# Fitting a nanobody to an ANTAR domain-containing protein

The site on this ANTAR domain-containing protein poses a mixed chemical problem. Small and nonpolar residues offer surface to bury, but nearby lie arginines, a lysine and exposed backbone groups, which need polar partners when they give up water. A binder has to accommodate both. Every structure and binding effect described here is computed rather than measured.

Target sequence: MTEQSLLATLAGVRLHLFHPDVQSARAFCASLTQLGCHAQHSWPLPTQAPGDAHLVMVAVEPHYQQALQPLFRGWRQAKIPVIALADGQNARLFPLLIELQPTAIAERTLNPFALIVQIIGTLQATRQYARQRVPAKSERLAQAKGMLMREYGLDESGAYRFMRSEAMNTRSSMEYTAERVINSLQK

Starting nanobody: EVQLVESGGGVVQPGRSLRLSCAASGFFISDYVMHWVRQAPGKGLEWIGNIEEDGKTYYNPSLKSLVTISRDDSTNTLYLQMNSLRAEDTAIYYCARAEEYGALSEIDYWGKGTLVTVSS

Numbering runs sequentially along each chain, without an antibody scheme. Each variant is built on and compared with the template, the best design so far, which at first is the starting nanobody.

## 1. E99->D

The substitution E99->D, in CDR3, is computed to be strongly negative for binding. In the template, E99 rests against target A136, K137 and S138, hydrogen bonding to the backbone of K137 and S138 and to the S138 side chain. The variant has no reliable pose. Aspartate keeps the charge but is one methylene shorter, so it probably cannot reach these partners.

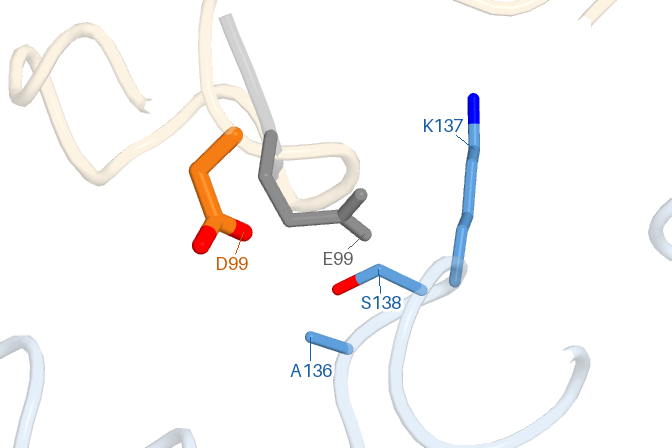
E99->D laid onto the template's pose, with the old side chain gray, the new one orange, and target A136, K137 and S138 blue. Here and below, any dashes link polar atoms that lie close in one sampled model; a bond that most other predictions lack is treated as absent in the text.

## 2. I107->L

Modelling places I107->L, also in CDR3, far below the template. I107 lies against target A8, and their backbones share a hydrogen bond. With leucine, the binder cannot be placed with confidence. The two residues are isomers, which suggests that shape matters here: isoleucine branches beside the backbone and may hold it in position for pairing.

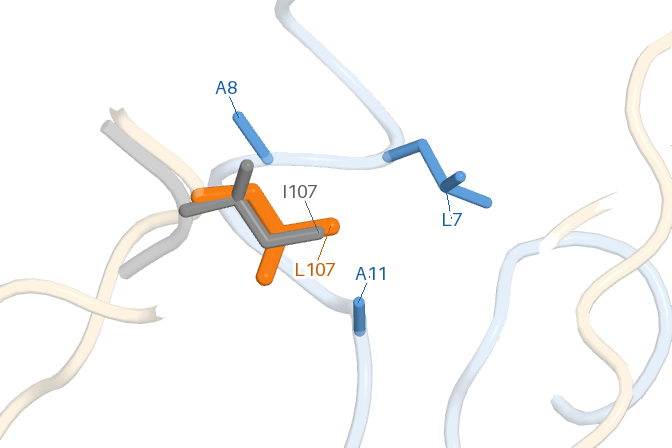
I107->L laid onto the template's pose, beside target L7, A8 and A11.

## 3. I29->V, D54->N and Y101->V

Benchmarked against the template, the variant combining I29->V, D54->N and Y101->V ranks higher for predicted binding. Binder positions 29 (CDR1) and 54 (CDR2) make no lasting target contact before or after. In CDR3, Y101 lies against target A130, R131 and A136, whereas valine finds no steady partner in this model.

Elsewhere, binder Y58 gains a hydrogen bond to target D52, and binder W47 and L104 reach target H38 and T9, respectively. Binder L45 loses target E3, and L104 loses target T126. This variant alone cannot assign the credit. All three substitutions enter the template.

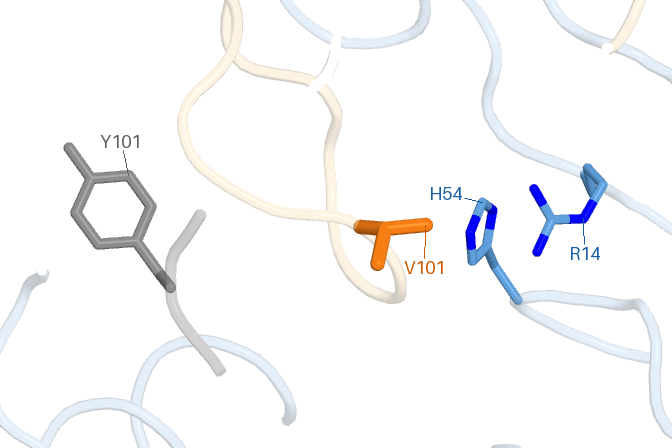
Y101->V, with the old binder laid onto the new pose and target R14 and H54 drawn.

## 4. Y58->F

If Y58->F is tested, it is expected to come out far behind the template. This CDR2 tyrosine touches target R14, H38 and D52 and hydrogen bonds to D52. Phenylalanine keeps the ring, yet no dependable pose emerges. The hydroxyl seems to matter, perhaps because it suits these polar surroundings.

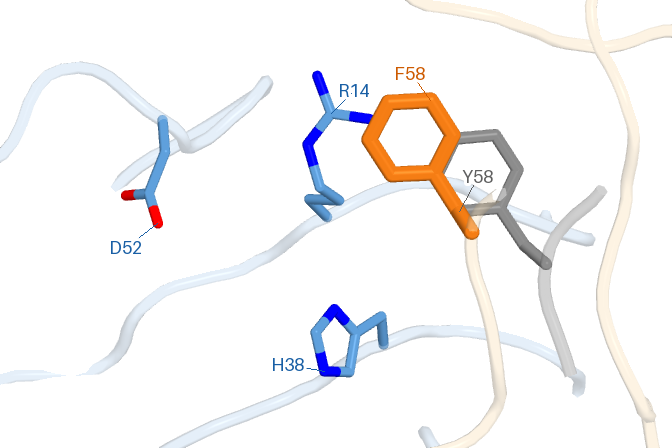
Y58->F beside target R14, H38 and D52.

## 5. H35->P

The H35->P variant is predicted to bind far less strongly than the template. H35, at the end of CDR1, contacts target A11, while the variant's placement is uncertain. Proline removes a backbone NH and restricts the chain, so it may distort the nanobody itself.

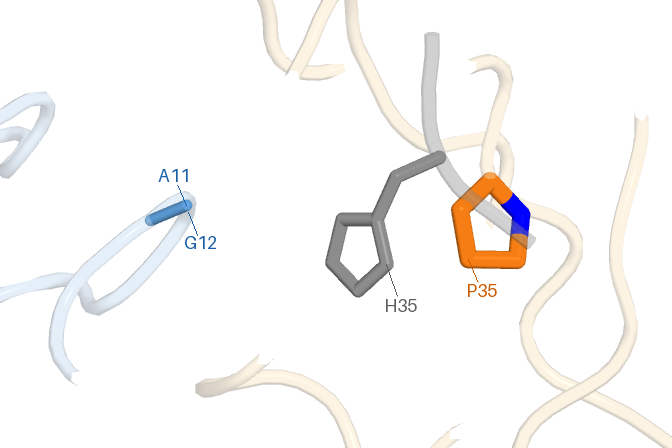
H35->P beside target A11 and G12.

## 6. V101->Y

The V101->Y variant, which restores the starting residue, loses predicted affinity. Where valine has no steady contact, tyrosine meets target A130 and R131 and hydrogen bonds to the backbone of A130, R131 and V134. However, binder E99 loses its bond to the target K137 backbone. The larger residue may gain its contacts at a neighbor's expense. Valine stays.

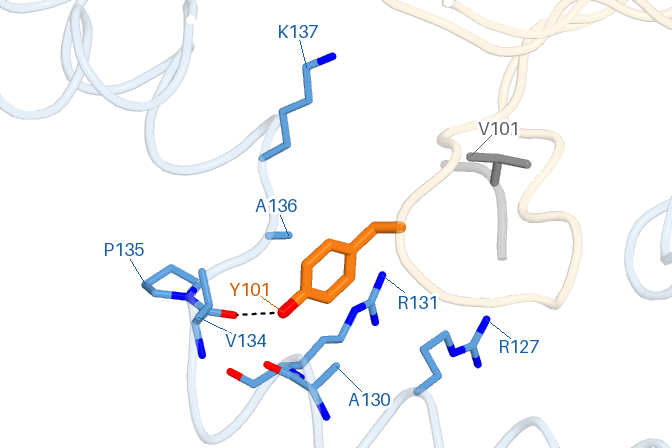
V101->Y, with the old binder laid onto the new pose, near target A130, R131, V134 and K137.

## 7. D31->E, Y32->D and Y58->K

Together, D31->E, Y32->D and Y58->K are computed to be strongly negative for binding. In the template's CDR1, D31 hydrogen bonds through its backbone to target K137 and also bonds to the target M174 backbone, while Y32 only grazes K137. Binder Y58 sits against target R14, H38 and D52. The variant yields no trustworthy pose. Lysine might be repelled by target R14, but the three effects cannot be separated.

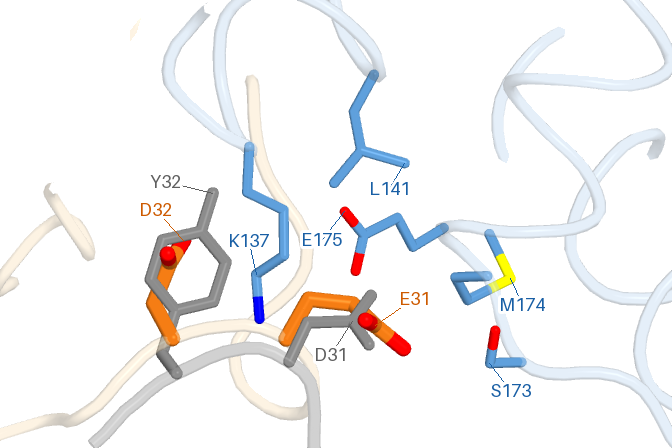
D31->E and Y32->D near target K137, S173 and M174.

## 8. E99->Q

Modelling puts E99->Q far below the template. Here E99 contacts target A136 and bonds to the target K137 backbone, whereas glutamine leaves the pose unresolved. Glutamine keeps the length without the charge, and aspartate keeps the charge without the length. The position appears to need both.

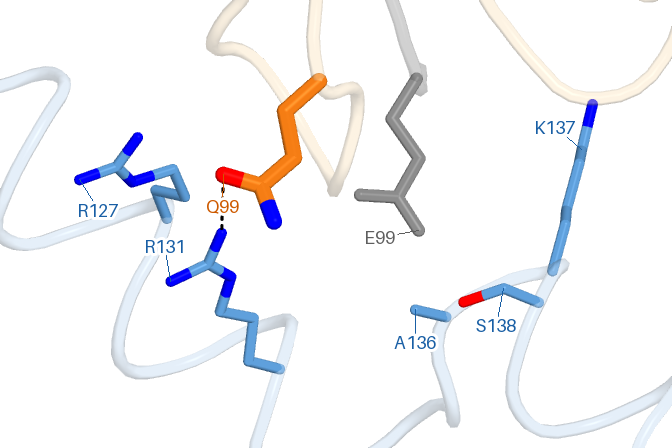
E99->Q near target R131, A136, K137 and S138.

## 9. F28->D, E99->I and I107->W

Against the template, the variant with F28->D, E99->I and I107->W ranks far lower for predicted binding. F28, in CDR1, covers target A167 and M174, while binder E99 engages target A136 and K137, and binder I107 meets target A8. No convincing pose remains. Any of the changes could be costly: charge on a nonpolar patch, a lost carboxylate, or extra bulk.

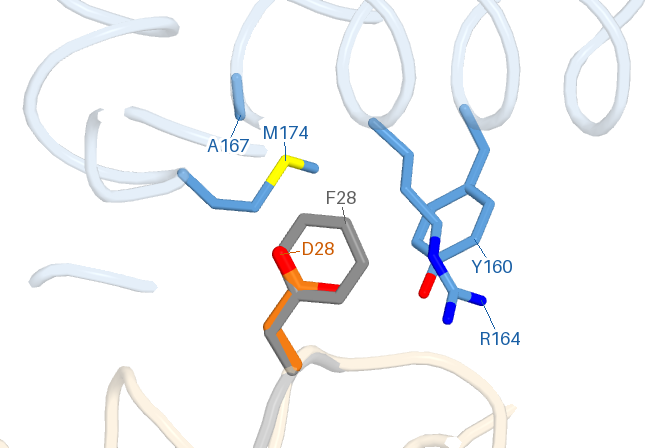
F28->D laid onto the template's pose, among target Y160, R164, A167 and M174.

## 10. K56->T, E99->R and L104->I

A variant carrying K56->T, E99->R and L104->I is expected to finish far behind the template. It removes the salt bridge from K56 in CDR2 to target D52, reverses the charge facing target K137, and reshapes the CDR3 leucine that touches target T9, L123 and Q124. Its pose is uncertain. The charge reversal is a plausible cause, though it is not isolated.

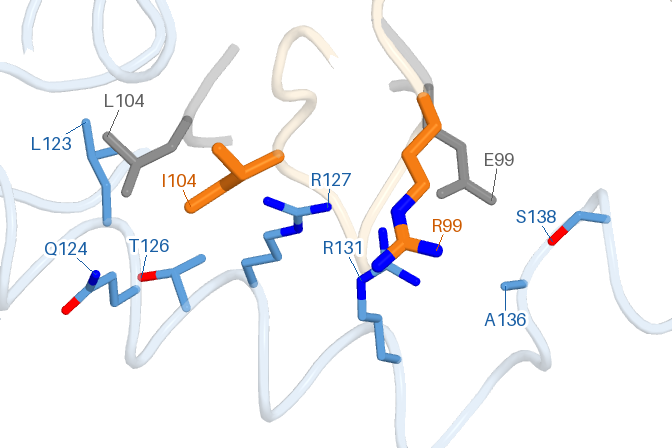
L104->I and E99->R laid onto the template's pose, near target L123, Q124, R127 and A136.

## 11. D31->Y

The D31->Y variant is modelled as binding less strongly than the template. The hydrogen bonds from D31 to target K137 and M174 disappear, and tyrosine makes no lasting contact instead. Binder E53 loses its salt bridge to target K137, binder E99 its bond to that residue's backbone, and binder W47 its contact with target H38. The ring may unsettle the polar network around K137.

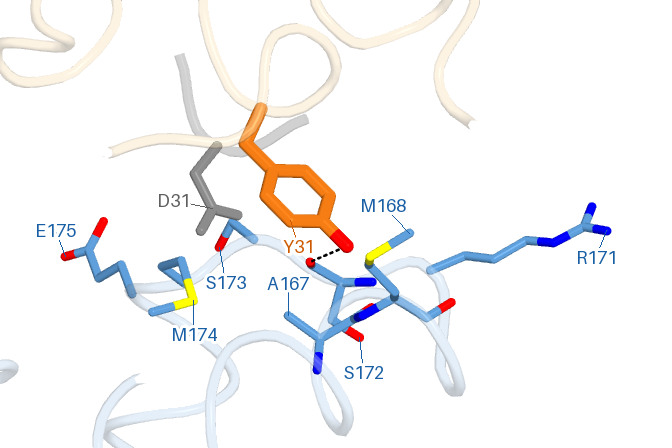
D31->Y near target A167, S173, M174 and E175.

## 12. A103->G

The A103->G variant gains predicted affinity. This CDR3 alanine merely brushes target V13 and H54, and glycine brushes only H54. In the framework, binder L45 regains its packing and hydrogen bond with target E3, and binder P61 meets target T33. Glycine's flexibility may let the nanobody settle differently.

Meanwhile, binder W47 and L104 lose target H38 and T9, respectively, and binder Y58 loses its bond to target D52. That bond alone therefore seems insufficient to explain Y58->F. G103 joins the template.

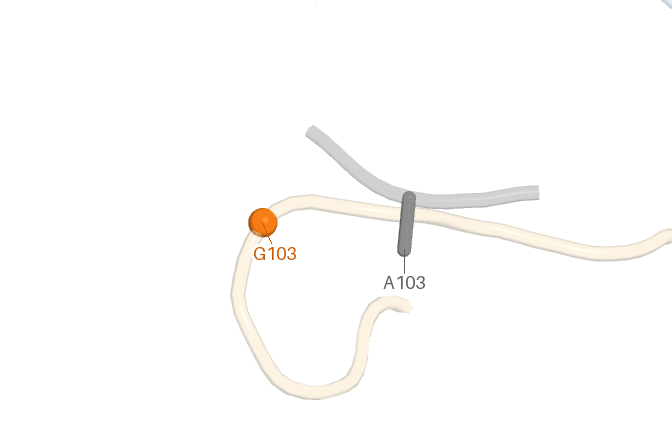
A103->G, with the old binder laid onto the new pose and no target residue near enough to draw.

## 13. L104->Y

Modelling places L104->Y far below the template. Leucine nestles among target H54, L123, T126 and R127, and tyrosine keeps all but L123. Farther away, binder W47 loses target A11 and G12, and binder Y58 loses target R14. The larger ring probably pushes the neighboring surface out of register.

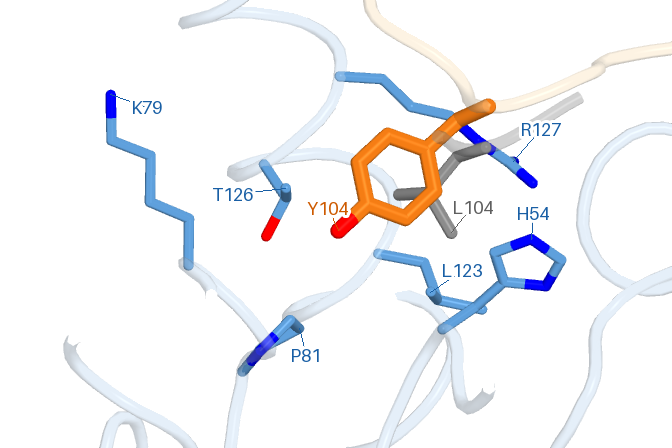
L104->Y among target H54, L123, T126 and R127.

## 14. E106->D

Compared with the template, the CDR3 variant E106->D ranks lower for predicted binding. Glutamate touches target A8 and R127 and hydrogen bonds to target T9. Aspartate retains only R127. With the charge unchanged, shorter reach is the likely cause.

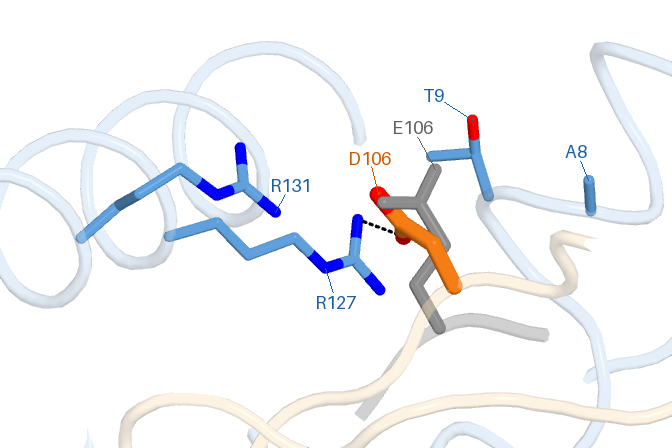
E106->D near target A8, T9, R127 and R131.

## 15. E100->S

If E100->S is tested, it is expected to come out ahead of the template. Neither residue at this CDR3 position holds a steady target contact, and binder E106 simply shifts its packing from target A8 to T9. The contacts do not explain the gain. S100 is carried forward.

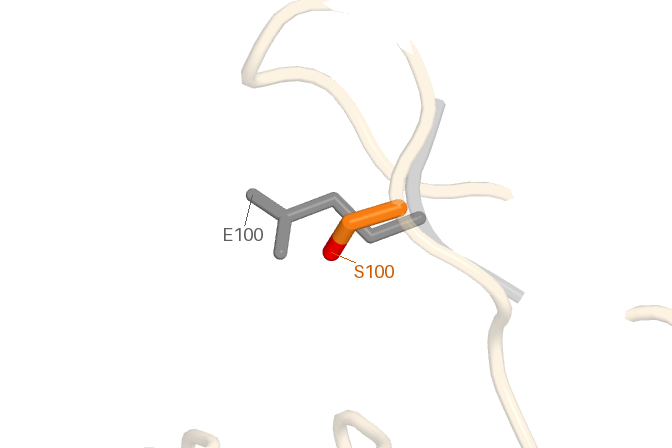
E100->S, with no target residue near enough to draw.

## 16. G26->V

The G26->V variant is predicted to bind about as strongly as the template. In CDR1, glycine only skims target Y160, whereas valine rests on it and adds a hydrogen bond from its own backbone. Added contact need not bring a net benefit, and the template keeps glycine.

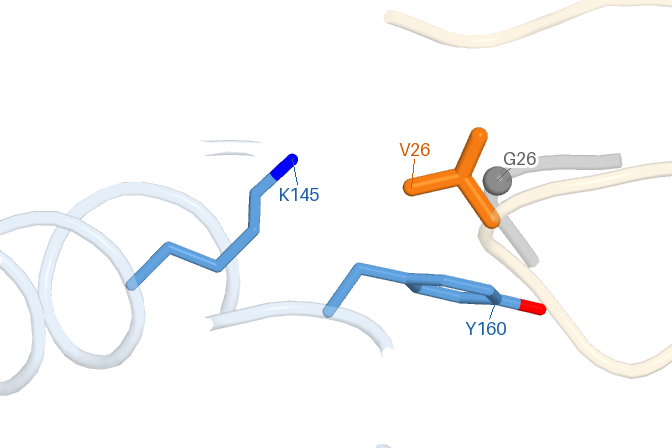
G26->V near target K145 and Y160.

## 17. D31->Y, V101->K and E106->F

Combining D31->Y, V101->K and E106->F is computed to be strongly negative for binding. In the template, the D31 backbone bonds to target K137, V101 now lies against target A130, R131 and A136, and E106 engages target T9 and R127. The variant has no credible pose. Removing two acids and adding a lysine probably suits this basic surface poorly, though each substitution's share is unknown.

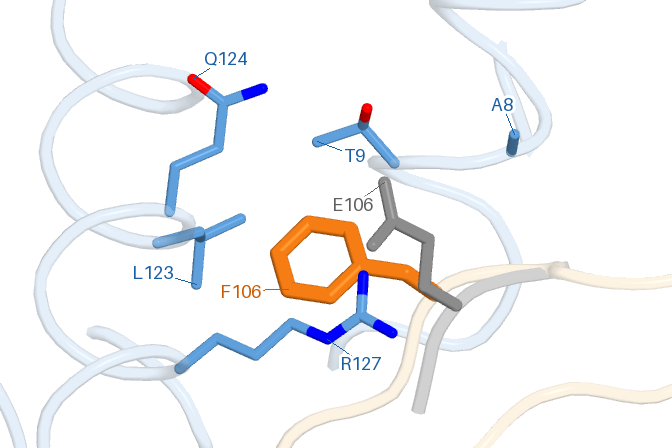
E106->F near target A8, T9, L123, Q124 and R127.

## The resulting design and the target's preferences

The best design overall: EVQLVESGGGVVQPGRSLRLSCAASGFFVSDYVMHWVRQAPGKGLEWIGNIEENGKTYYNPSLKSLVTISRDDSTNTLYLQMNSLRAEDTAIYYCARAESVGGLSEIDYWGKGTLVTVSS

It carries I29->V, D54->N, E100->S, Y101->V and A103->G. Its predicted binding is far better than the starting nanobody's, and its interface is modelled with confidence.

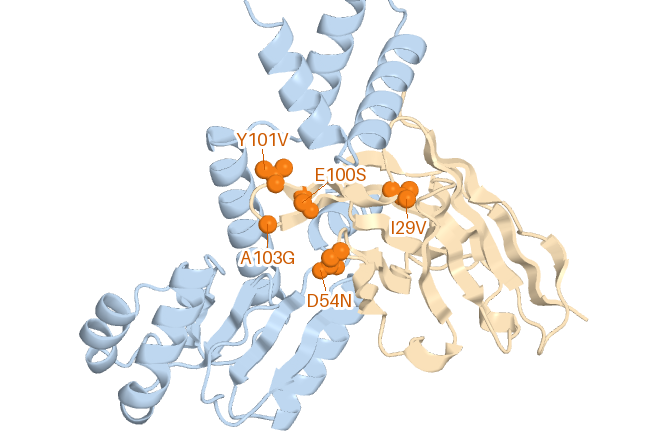
The final complex, with the target pale blue, the binder pale orange, and side chains that differ from the start as orange spheres.

The predictions favor long acidic side chains at binder positions 99, facing target K137 and S138, and 106, between target T9 and R127. They favor particular aliphatic shapes as well: isoleucine at 107 against target A8, and leucine at 104 beside target H54 and L123. Binder Y58, D31 and H35 are best retained. In the model, binder V37, L45, W47 and W110 cover the target's N-terminal region, binder F28 covers target M174, and binder E52 pairs with target R14, although no variant isolates their contributions.

Between the CDR3 anchors, the predictions favor smaller residues: serine at 100, valine at 101 and glycine at 103. They argue against shortening either glutamate, neutralizing position 99, putting proline at 35, or placing tyrosine at 31, 101 or 104.